# Mutating an antibody against a loop of a TonB-dependent receptor

How can an antibody hold a loop made largely of glycines and nonpolar residues? With few polar side chains on offer, it must fit the loop's shape, pair with its backbone, or reach the charges on the neighboring strands and helix. That was the problem posed by this site on a Rhodanobacteraceae TonB-dependent receptor, of which the sequence may represent one domain.

Target: MSNVSGKTSNGFTYEADYQPASAGRINWTATFRHKGDYAGMRHGCVHGMLGIPAEAVDEAVKVDIESTWTDAA

Starting antibody Fv: VH: QVQLLQSGAELVRPGASVTLSCKASGYTSTSGYVHWVKQTPVRGLDWIGAFDPRTGYEASNQKVKGRAILTADKSSSTAYMELRSLTSEDSAVYYCTRVSLSGALDVWGTGTTVTVSS VL: DVLMTQTPLSLPVSLGGQASISCRSSQSLLQSSGNNLLEWYLQKPGQSPKLLIYKASNRASGVPDRFSGSGSGTDFTLKISRVETEDLGVYYCFQLYDAPGTFGGGTKLEIK

This is the structural model for those sequences.
Amino acid sequence: MSNVSGKTSNGFTYEADYQPASAGRINWTATFRHKGDYAGMRHGCVHGMLGIPAEAVDEAVKVDIESTWTDAA
Amino acid sequence: QVQLLQSGAELVRPGASVTLSCKASGYTSTSGYVHWVKQTPVRGLDWIGAFDPRTGYEASNQKVKGRAILTADKSSSTAYMELRSLTSEDSAVYYCTRVSLSGALDVWGTGTTVTVSS
Amino acid sequence: DVLMTQTPLSLPVSLGGQASISCRSSQSLLQSSGNNLLEWYLQKPGQSPKLLIYKASNRASGVPDRFSGSGSGTDFTLKISRVETEDLGVYYCFQLYDAPGTFGGGTKLEIK
Repeated sequence: MSNVSGKTSNGFTYEADYQPASAGRINWTATFRHKGDYAGMRHGCVHGMLGIPAEAVDEAVKVDIESTWTDAA
Repeated sequence: QVQLLQSGAELVRPGASVTLSCKASGYTSTSGYVHWVKQTPVRGLDWIGAFDPRTGYEASNQKVKGRAILTADKSSSTAYMELRSLTSEDSAVYYCTRVSLSGALDVWGTGTTVTVSS
Repeated sequence: DVLMTQTPLSLPVSLGGQASISCRSSQSLLQSSGNNLLEWYLQKPGQSPKLLIYKASNRASGVPDRFSGSGSGTDFTLKISRVETEDLGVYYCFQLYDAPGTFGGGTKLEIK
């Protein structure tokens, strides 16, 4: 199991865990916080993971997580 | 410059097995997966599978399930594909290929011709 | 499995002319990140395949700008302007959005 963390463009922080690729996909779970307070949780799946170099996996997962967080709502 | 050097042509009988090799040389990006692709005149290019030497994870096409065994030896930078229970339909050129910084199959081996004949 | 349908199967062109090749996938190849995971390859006679385009529209290193890729989702196009003899061969689209990876059936580019 691997983890990543980051910050969305609209000011939320997140921490996420992801499993090794299966069937070319990586499943992840992310917890989002705003100023330290719990804001929500997402699950997602990144496709195309057999077609990227190993050193790009963390960034690909982060981009997917950040693209699913639309909590301007 | 990365090169993938594949083993030489194979002539084999139906029912036999063959092991093809694919050795990387030159600058090597740290690509995780080695892919294998089959080519015939009738079907063109067919993806066989991928193997990650770092984790041992293998994904393979259902068409070759149980007959294709993908492995690698990290110390020699060599990937292997064993094909078992060969038939004339396995006569083809087989390529190894690796993902590079482009995120695609940017480096291709020279190909190995396998001929299955009785 | 994602089915890749490529047309035409054979494409005769004049030297200096333009070629256009279509690839349709049975499922969307668009990641939530906005990337379309569609690649184009050229195999010249007697050679290994060579990457031309990745993520639908990005040219691989060393590929002339007369090659351009476009499309999104399920419909993709490769265009070649000012066709030269070195462009002859078979063109394939490919996806590894999901396993198993699948190629289109190929388009043979020929000189009229």

H: and L: mark the antibody's heavy and light chains, and unprefixed residues belong to the target. Numbering runs sequentially along each chain. Every structure, and every gain, loss or lack of change, was computed rather than measured. Each mutant was built on and compared with the baseline, the best design up to that point.

## Mutant 1

H:T30K changed a CDR-H1 residue that grazed E55, and L:S33I a CDR-L1 serine that brushed V63, D64 and S67. Predicted binding was essentially unchanged, so neither was kept. The lysine only skimmed P53 and E55, while the isoleucine rested against V63 and D64 without evident benefit.

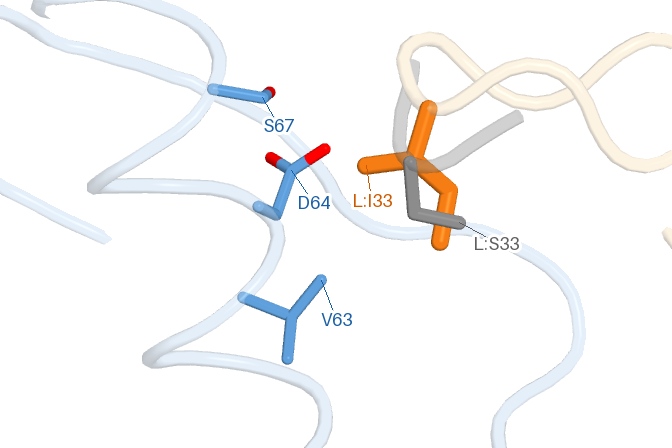
L:S33I beside V63, D64 and S67, with the old side chain gray, the new one orange and target residues blue. Dashes in these pictures mark polar contacts in a single prediction; some don't hold up in repeat predictions, and the text doesn't count them.

## Mutant 2

H:Y57E replaced a CDR-H2 tyrosine that lay against L50 and hydrogen-bonded to the A23 backbone. H:V99P replaced a CDR-H3 valine touching G51, I52 and P53. The pair was predicted to stabilize the complex and became the baseline. The glutamate merely grazed P20 and A21, and the proline retained G51 and I52. Lost contacts cannot explain a gain, though proline may have stiffened CDR-H3 in a useful shape.

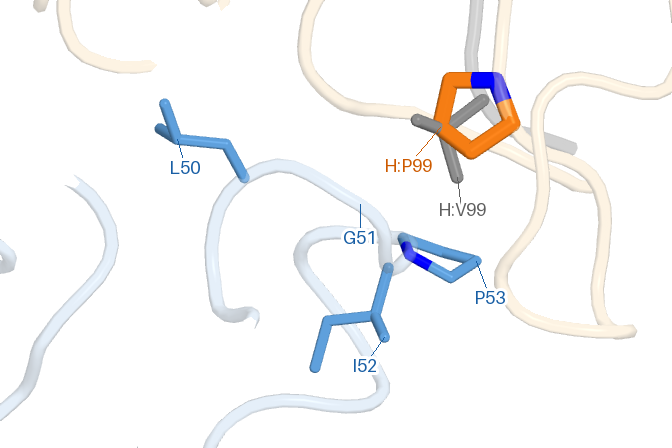
H:V99P with L50, G51, I52 and P53.

## Mutant 3

H:S29K and H:E57I altered marginal contacts, with E55 and with P20 and A21 respectively. L:Y97L replaced a CDR-L3 tyrosine that leaned on H47 and paired its backbone with G48. Predicted binding was sharply reduced. The leucine kept both interactions, but H:K29 lost touch with the target and H:H35 no longer pressed against L50. An aromatic ring may suit H47 better, although the mutations were not separated.

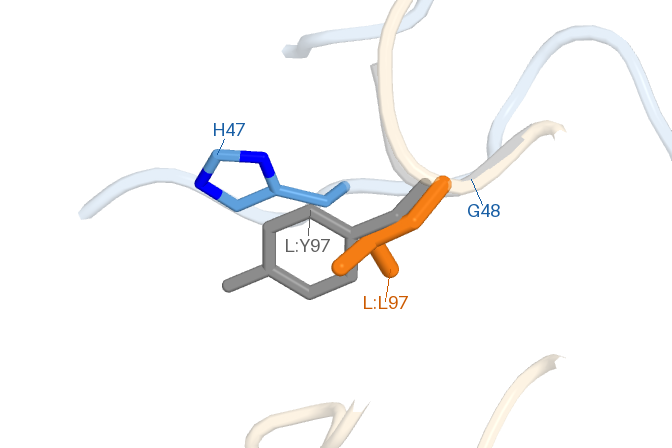
L:Y97L with H47 and G48.

## Mutant 4

L:S32G removed a hydroxyl bonded to D64. L:D98E lengthened an aspartate that lay against R25, formed a salt bridge with it and hydrogen-bonded to H47. Together they were predicted to be harmful. The glutamate preserved both polar interactions but fitted less closely against R25, and glycine could not replace the D64 bond. Either loss could have mattered.

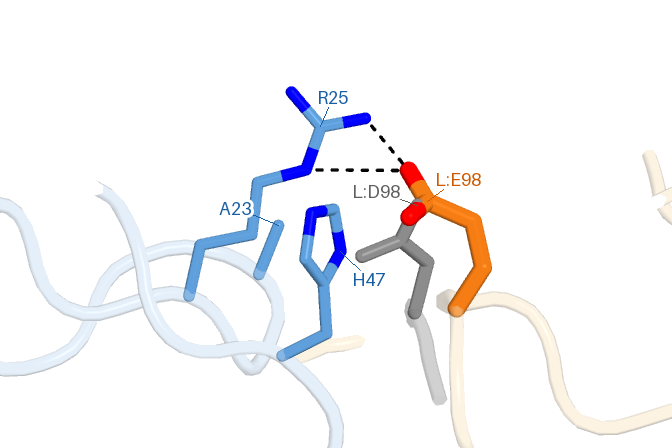
L:D98E with A23, R25 and H47.

## Mutant 5

This mutant combined H:R54I, at a contact with A54; H:P99W, against G51 and I52; and L:S33F, near V63, D64 and S67. It was predicted to destabilize the complex severely. H:I54 lost contact, and although the tryptophan bonded to the L50 backbone and the phenylalanine met the helix, the antibody shifted. H:H35 gave up its own L50 backbone bond and packing, suggesting that the added bulk was poorly accommodated.

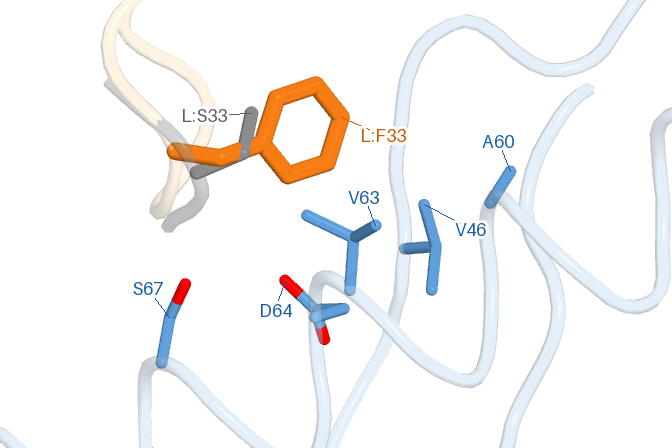
L:S33F with V46, A60, V63, D64 and S67.

## Mutant 6

L:S33R changed the same lightly engaged serine, and L:L37M a CDR-L1 leucine at the edge of H47 and G48. Predicted binding fell steeply. The arginine lay along A60 and V63 without bridging to D64, and the methionine only brushed G48. H:H35 lost its L50 packing and L:A99 its backbone bond to A23, so the disturbance apparently spread beyond CDR-L1.

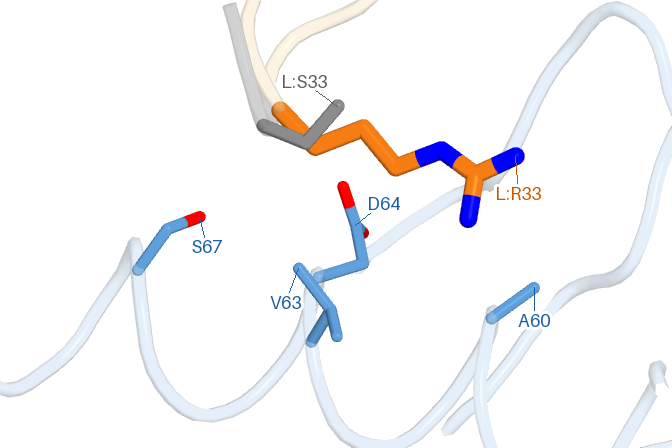
L:S33R with A60, V63, D64 and S67.

## Mutant 7

H:S31G removed a side chain skirting P53, A54 and E55. H:H35F and L:L96F changed residues nestled against L50, the histidine also bonding to its backbone. The combination was predicted to be very harmful. L:F96 still met L50, but H:F35 made only glancing contact and H:G31 no lasting contact. Phenylalanine's ring cannot supply histidine's hydrogen bond, a plausible part of the cost.

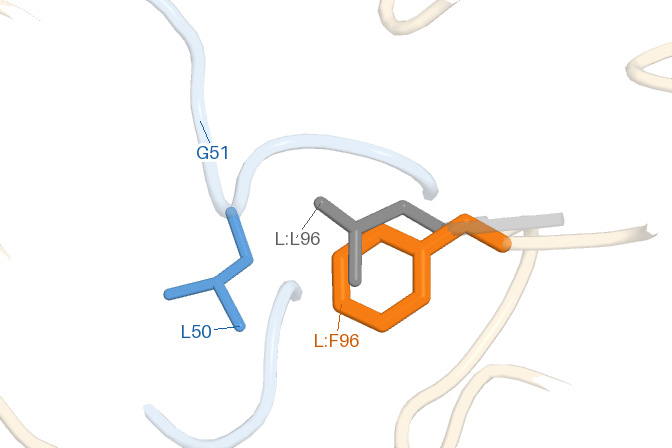
L:L96F with L50 and G51.

## Mutant 8

H:S100V altered a CDR-H3 serine that grazed P53, while L:Y97N replaced the tyrosine engaging H47 and G48. Predicted binding was greatly reduced. No reliable bound arrangement emerged, so the new contacts and the cause remained unknown.

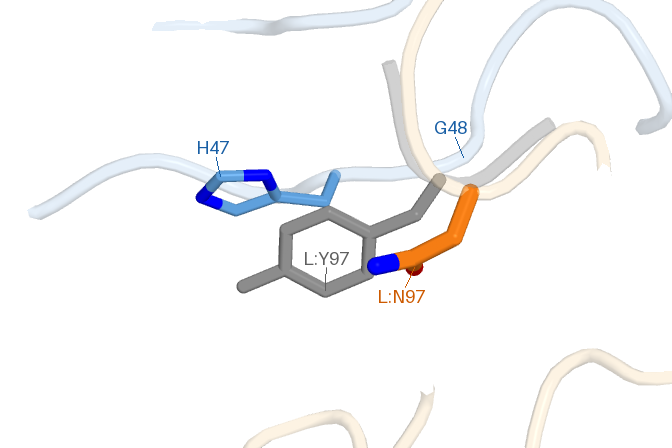
L:Y97N with H47 and G48.

## Mutant 9

H:T30K changed a threonine now resting on P53. L:Q31L replaced a glutamine bonded to the H47 backbone, and L:L37T shortened the leucine near H47 and G48. The three were predicted to destabilize the complex strongly. H:K30 and L:T37 made no lasting contact, while L:L31 touched H47 without a hydrogen bond. Since H:T30K had been tolerated in mutant 1, on an earlier baseline, the light-chain changes seemed likelier causes.

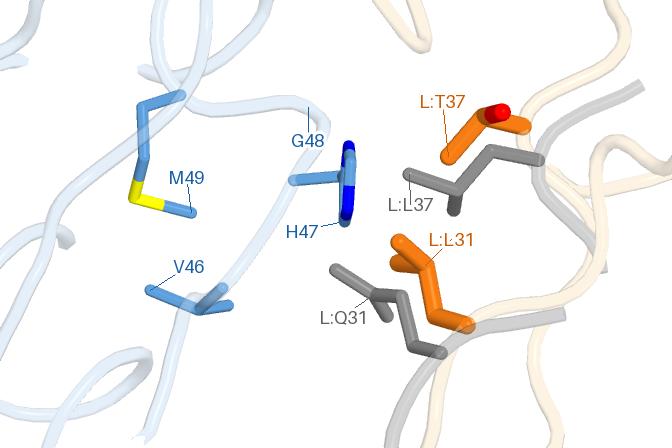
L:Q31L and L:L37T with V46, H47, G48 and M49.

## Mutant 10

L:Q31Y and L:S32N changed neighbors hydrogen-bonded to the H47 backbone and D64, respectively. Predicted binding dropped substantially. The asparagine kept the D64 bond, and the tyrosine covered V46 and H47 but lost the backbone bond. As in mutant 9, nonpolar contact seemed a poor substitute for the glutamine's amide.

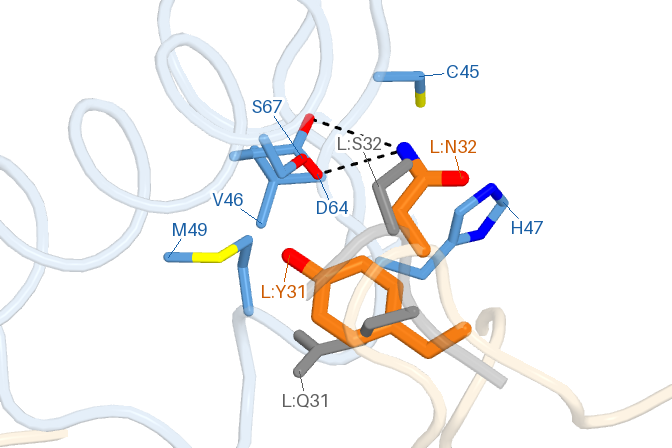
L:Q31Y and L:S32N with C45, V46, H47, M49, D64 and S67.

## Mutant 11

H:S29D altered the serine near E55, H:Y33T removed a ring lying on L50, and L:A99S changed an alanine that touched A23 and paired with its backbone. This set was predicted to be harmful. The antibody shifted, H:T33 and H:H35 both let go of L50, and L:S99 lost the backbone pairing. The tyrosine may have been a necessary wall of the L50 pocket.

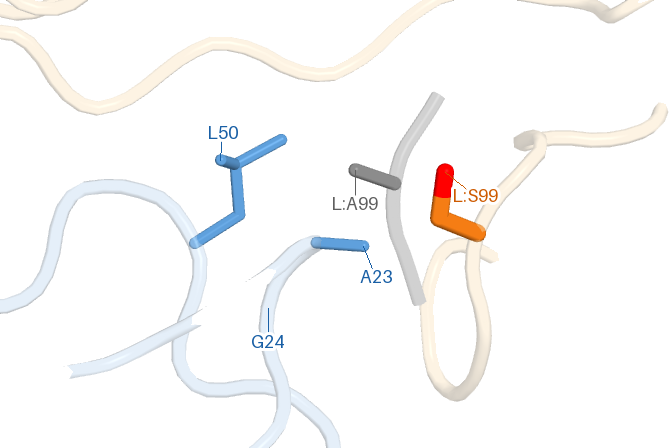
L:A99S with A23, G24 and L50.

## Mutant 12

H:E57M changed the glutamate skimming P20 and A21, and L:S32R the serine bonded to D64. Predicted binding improved, making this the new baseline. The methionine only brushed A21, but the arginine stretched along D64, S67 and T68 and formed a salt bridge with D64. Its reach and complementary charge probably drove the gain, though it was not tested alone.

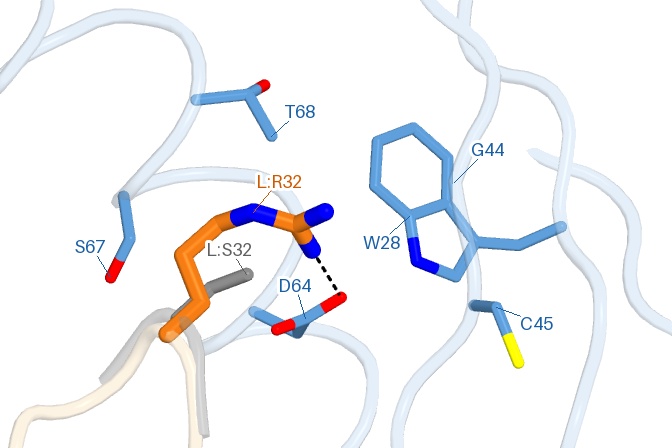
L:S32R with W28, G44, C45, D64, S67 and T68.

## Mutant 13

H:G32T added a side chain at a slight contact with A54, and L:D98P replaced the aspartate linking R25 and H47. The pair was predicted to be severely harmful, and the model found no dependable binding arrangement. Proline lacks the carboxylate those links used, but either mutation could have been responsible.

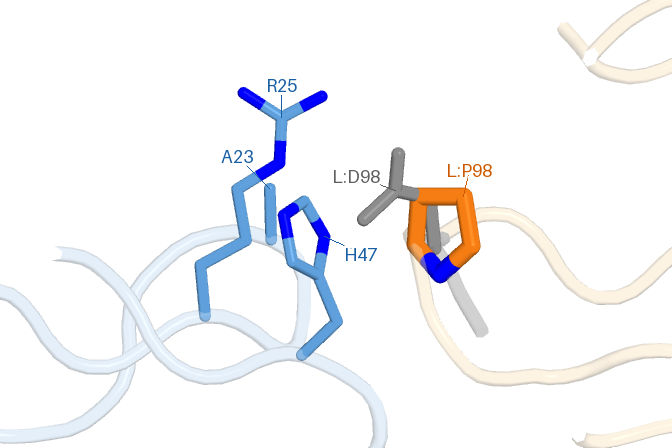
L:D98P laid onto the earlier design's pose, with A23, R25 and H47.

## Mutant 14

H:G32D changed the same glycine, H:L101I a CDR-H3 leucine against P53, and L:D98M the partner of R25 and H47. Predicted binding was reduced. The isoleucine kept P53, but the methionine lost both polar interactions and H:H35 released L50. New contacts with G48 and G51 apparently did not compensate.

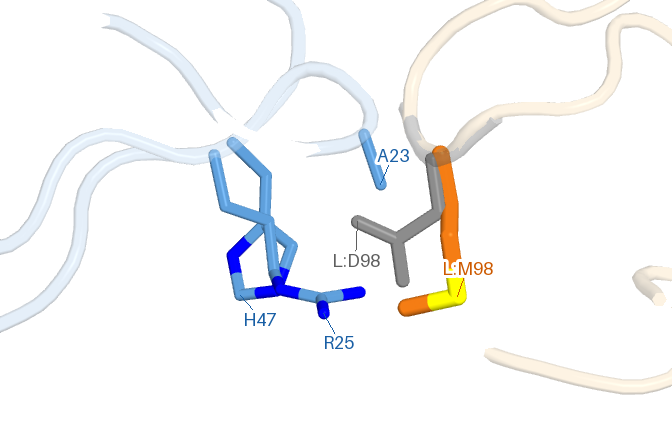
L:D98M with A23, R25 and H47.

## Mutant 15

H:Y33G stripped the ring from beside L50, while L:D98Y again replaced the aspartate bound to R25 and H47. A large destabilization was predicted. The glycine made no lasting contact, and the tyrosine leaned on H47 without either polar interaction. H:M57 now reached L50, seemingly too little to offset losses in both chains.

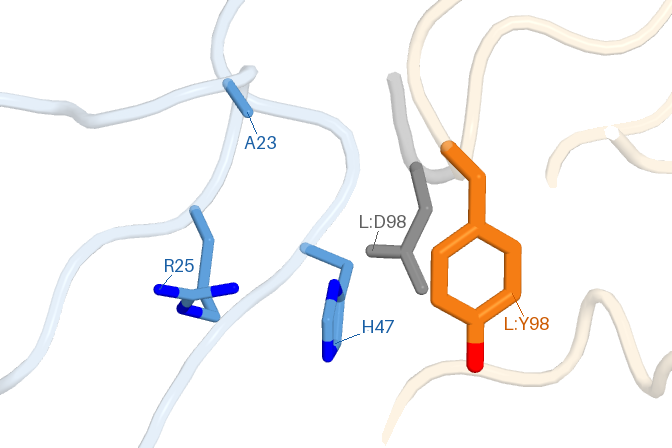
L:D98Y with A23, R25 and H47.

## Mutant 16

H:S29F and L:G101A changed residues with no lasting target contact. H:G103Y added a ring to CDR-H3 where glycine had grazed G51 and I52. The trio was predicted to be helpful and became the baseline. H:F29 and L:A101 stayed off the target, whereas H:Y103 settled against G48, M49 and I52 and paired its backbone with G51. Filling space along the nonpolar loop was the likeliest explanation, though indirect effects of the other two remained possible.

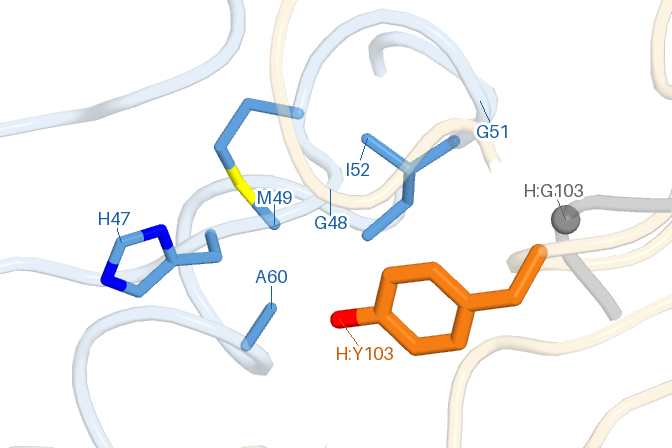
H:G103Y with H47, G48, M49, G51, I52 and A60.

## Mutant 17

H:Y103I replaced that new ring. L:Y97T changed the tyrosine paired with G48, which now both touched and hydrogen-bonded to H47, and L:D98Y removed the aspartate serving R25 and H47. Predicted binding was far weaker. H:I103 retained only I52, L:T97 only the G48 bond, and L:Y98 only contact with H47. L:A99 also lost its A23 bond, so the damage was probably shared.

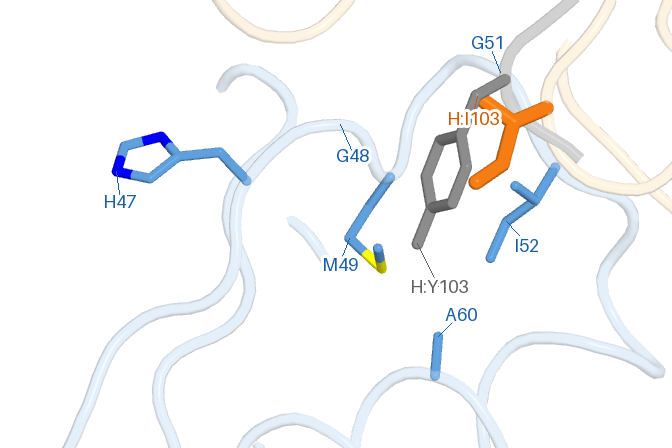
H:Y103I with H47, G48, M49, G51, I52 and A60.

## Mutant 18

H:S102T altered a CDR-H3 serine against I52, L:S33R the serine skirting the helix, and L:Y97E the tyrosine engaging H47 and G48. They were predicted to destabilize the complex greatly. H:T102 lost contact, L:R33 rested on V63, and L:E97 kept its packing and G48 pairing but lost the H47 hydrogen bond. H:Y103 left G48, M49 and G51 for P53, suggesting that the fit of CDR-H3 had been disturbed.

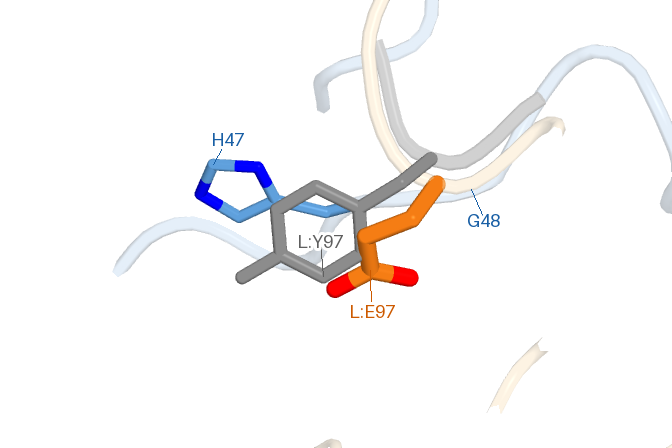
L:Y97E with H47 and G48.

## The final design

Mutant 16 was the best overall, with a confidently modelled interface and predicted binding much improved over the start. It carried H:S29F, H:Y57M, H:V99P, H:G103Y, L:S32R and L:G101A.

Final sequence: VH: QVQLLQSGAELVRPGASVTLSCKASGYTFTSGYVHWVKQTPVRGLDWIGAFDPRTGMEASNQKVKGRAILTADKSSSTAYMELRSLTSEDSAVYYCTRPSLSYALDVWGTGTTVTVSS VL: DVLMTQTPLSLPVSLGGQASISCRSSQSLLQRSGNNLLEWYLQKPGQSPKLLIYKASNRASGVPDRFSGSGSGTDFTLKISRVETEDLGVYYCFQLYDAPATFGGGTKLEIK

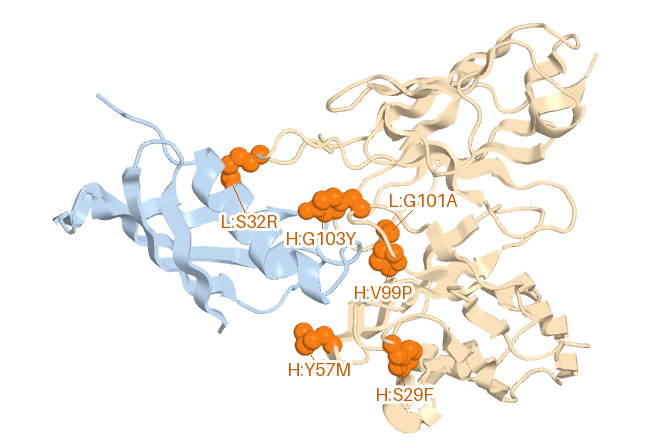
The final complex, with the target pale blue, the binder pale orange and side chains that differ from the start as orange spheres.

## What this target wants

The predictions favored enclosing L50 with H:Y33, H:W47, L:L96 and H:H35, the last also bonding to its backbone. They favored compact H:P99 beside G51 and aromatic H:Y103 along G48, M49 and I52.

Around that core, the preferred partners were an amide at L:Q31 for the H47 backbone, an aromatic ring at L:Y97 for H47, a short acid at L:D98 for R25 and H47, and a long cation at L:R32 for D64. Small L:A99 paired with the A23 backbone.

The predictions argued against shrinking H:Y33, putting tryptophan in place of H:P99, replacing L:S33 with phenylalanine or arginine, and trading hydrogen bonds or salt bridges for nonpolar contact. Because every mutant combined mutations, these preferences for individual positions remained inferences.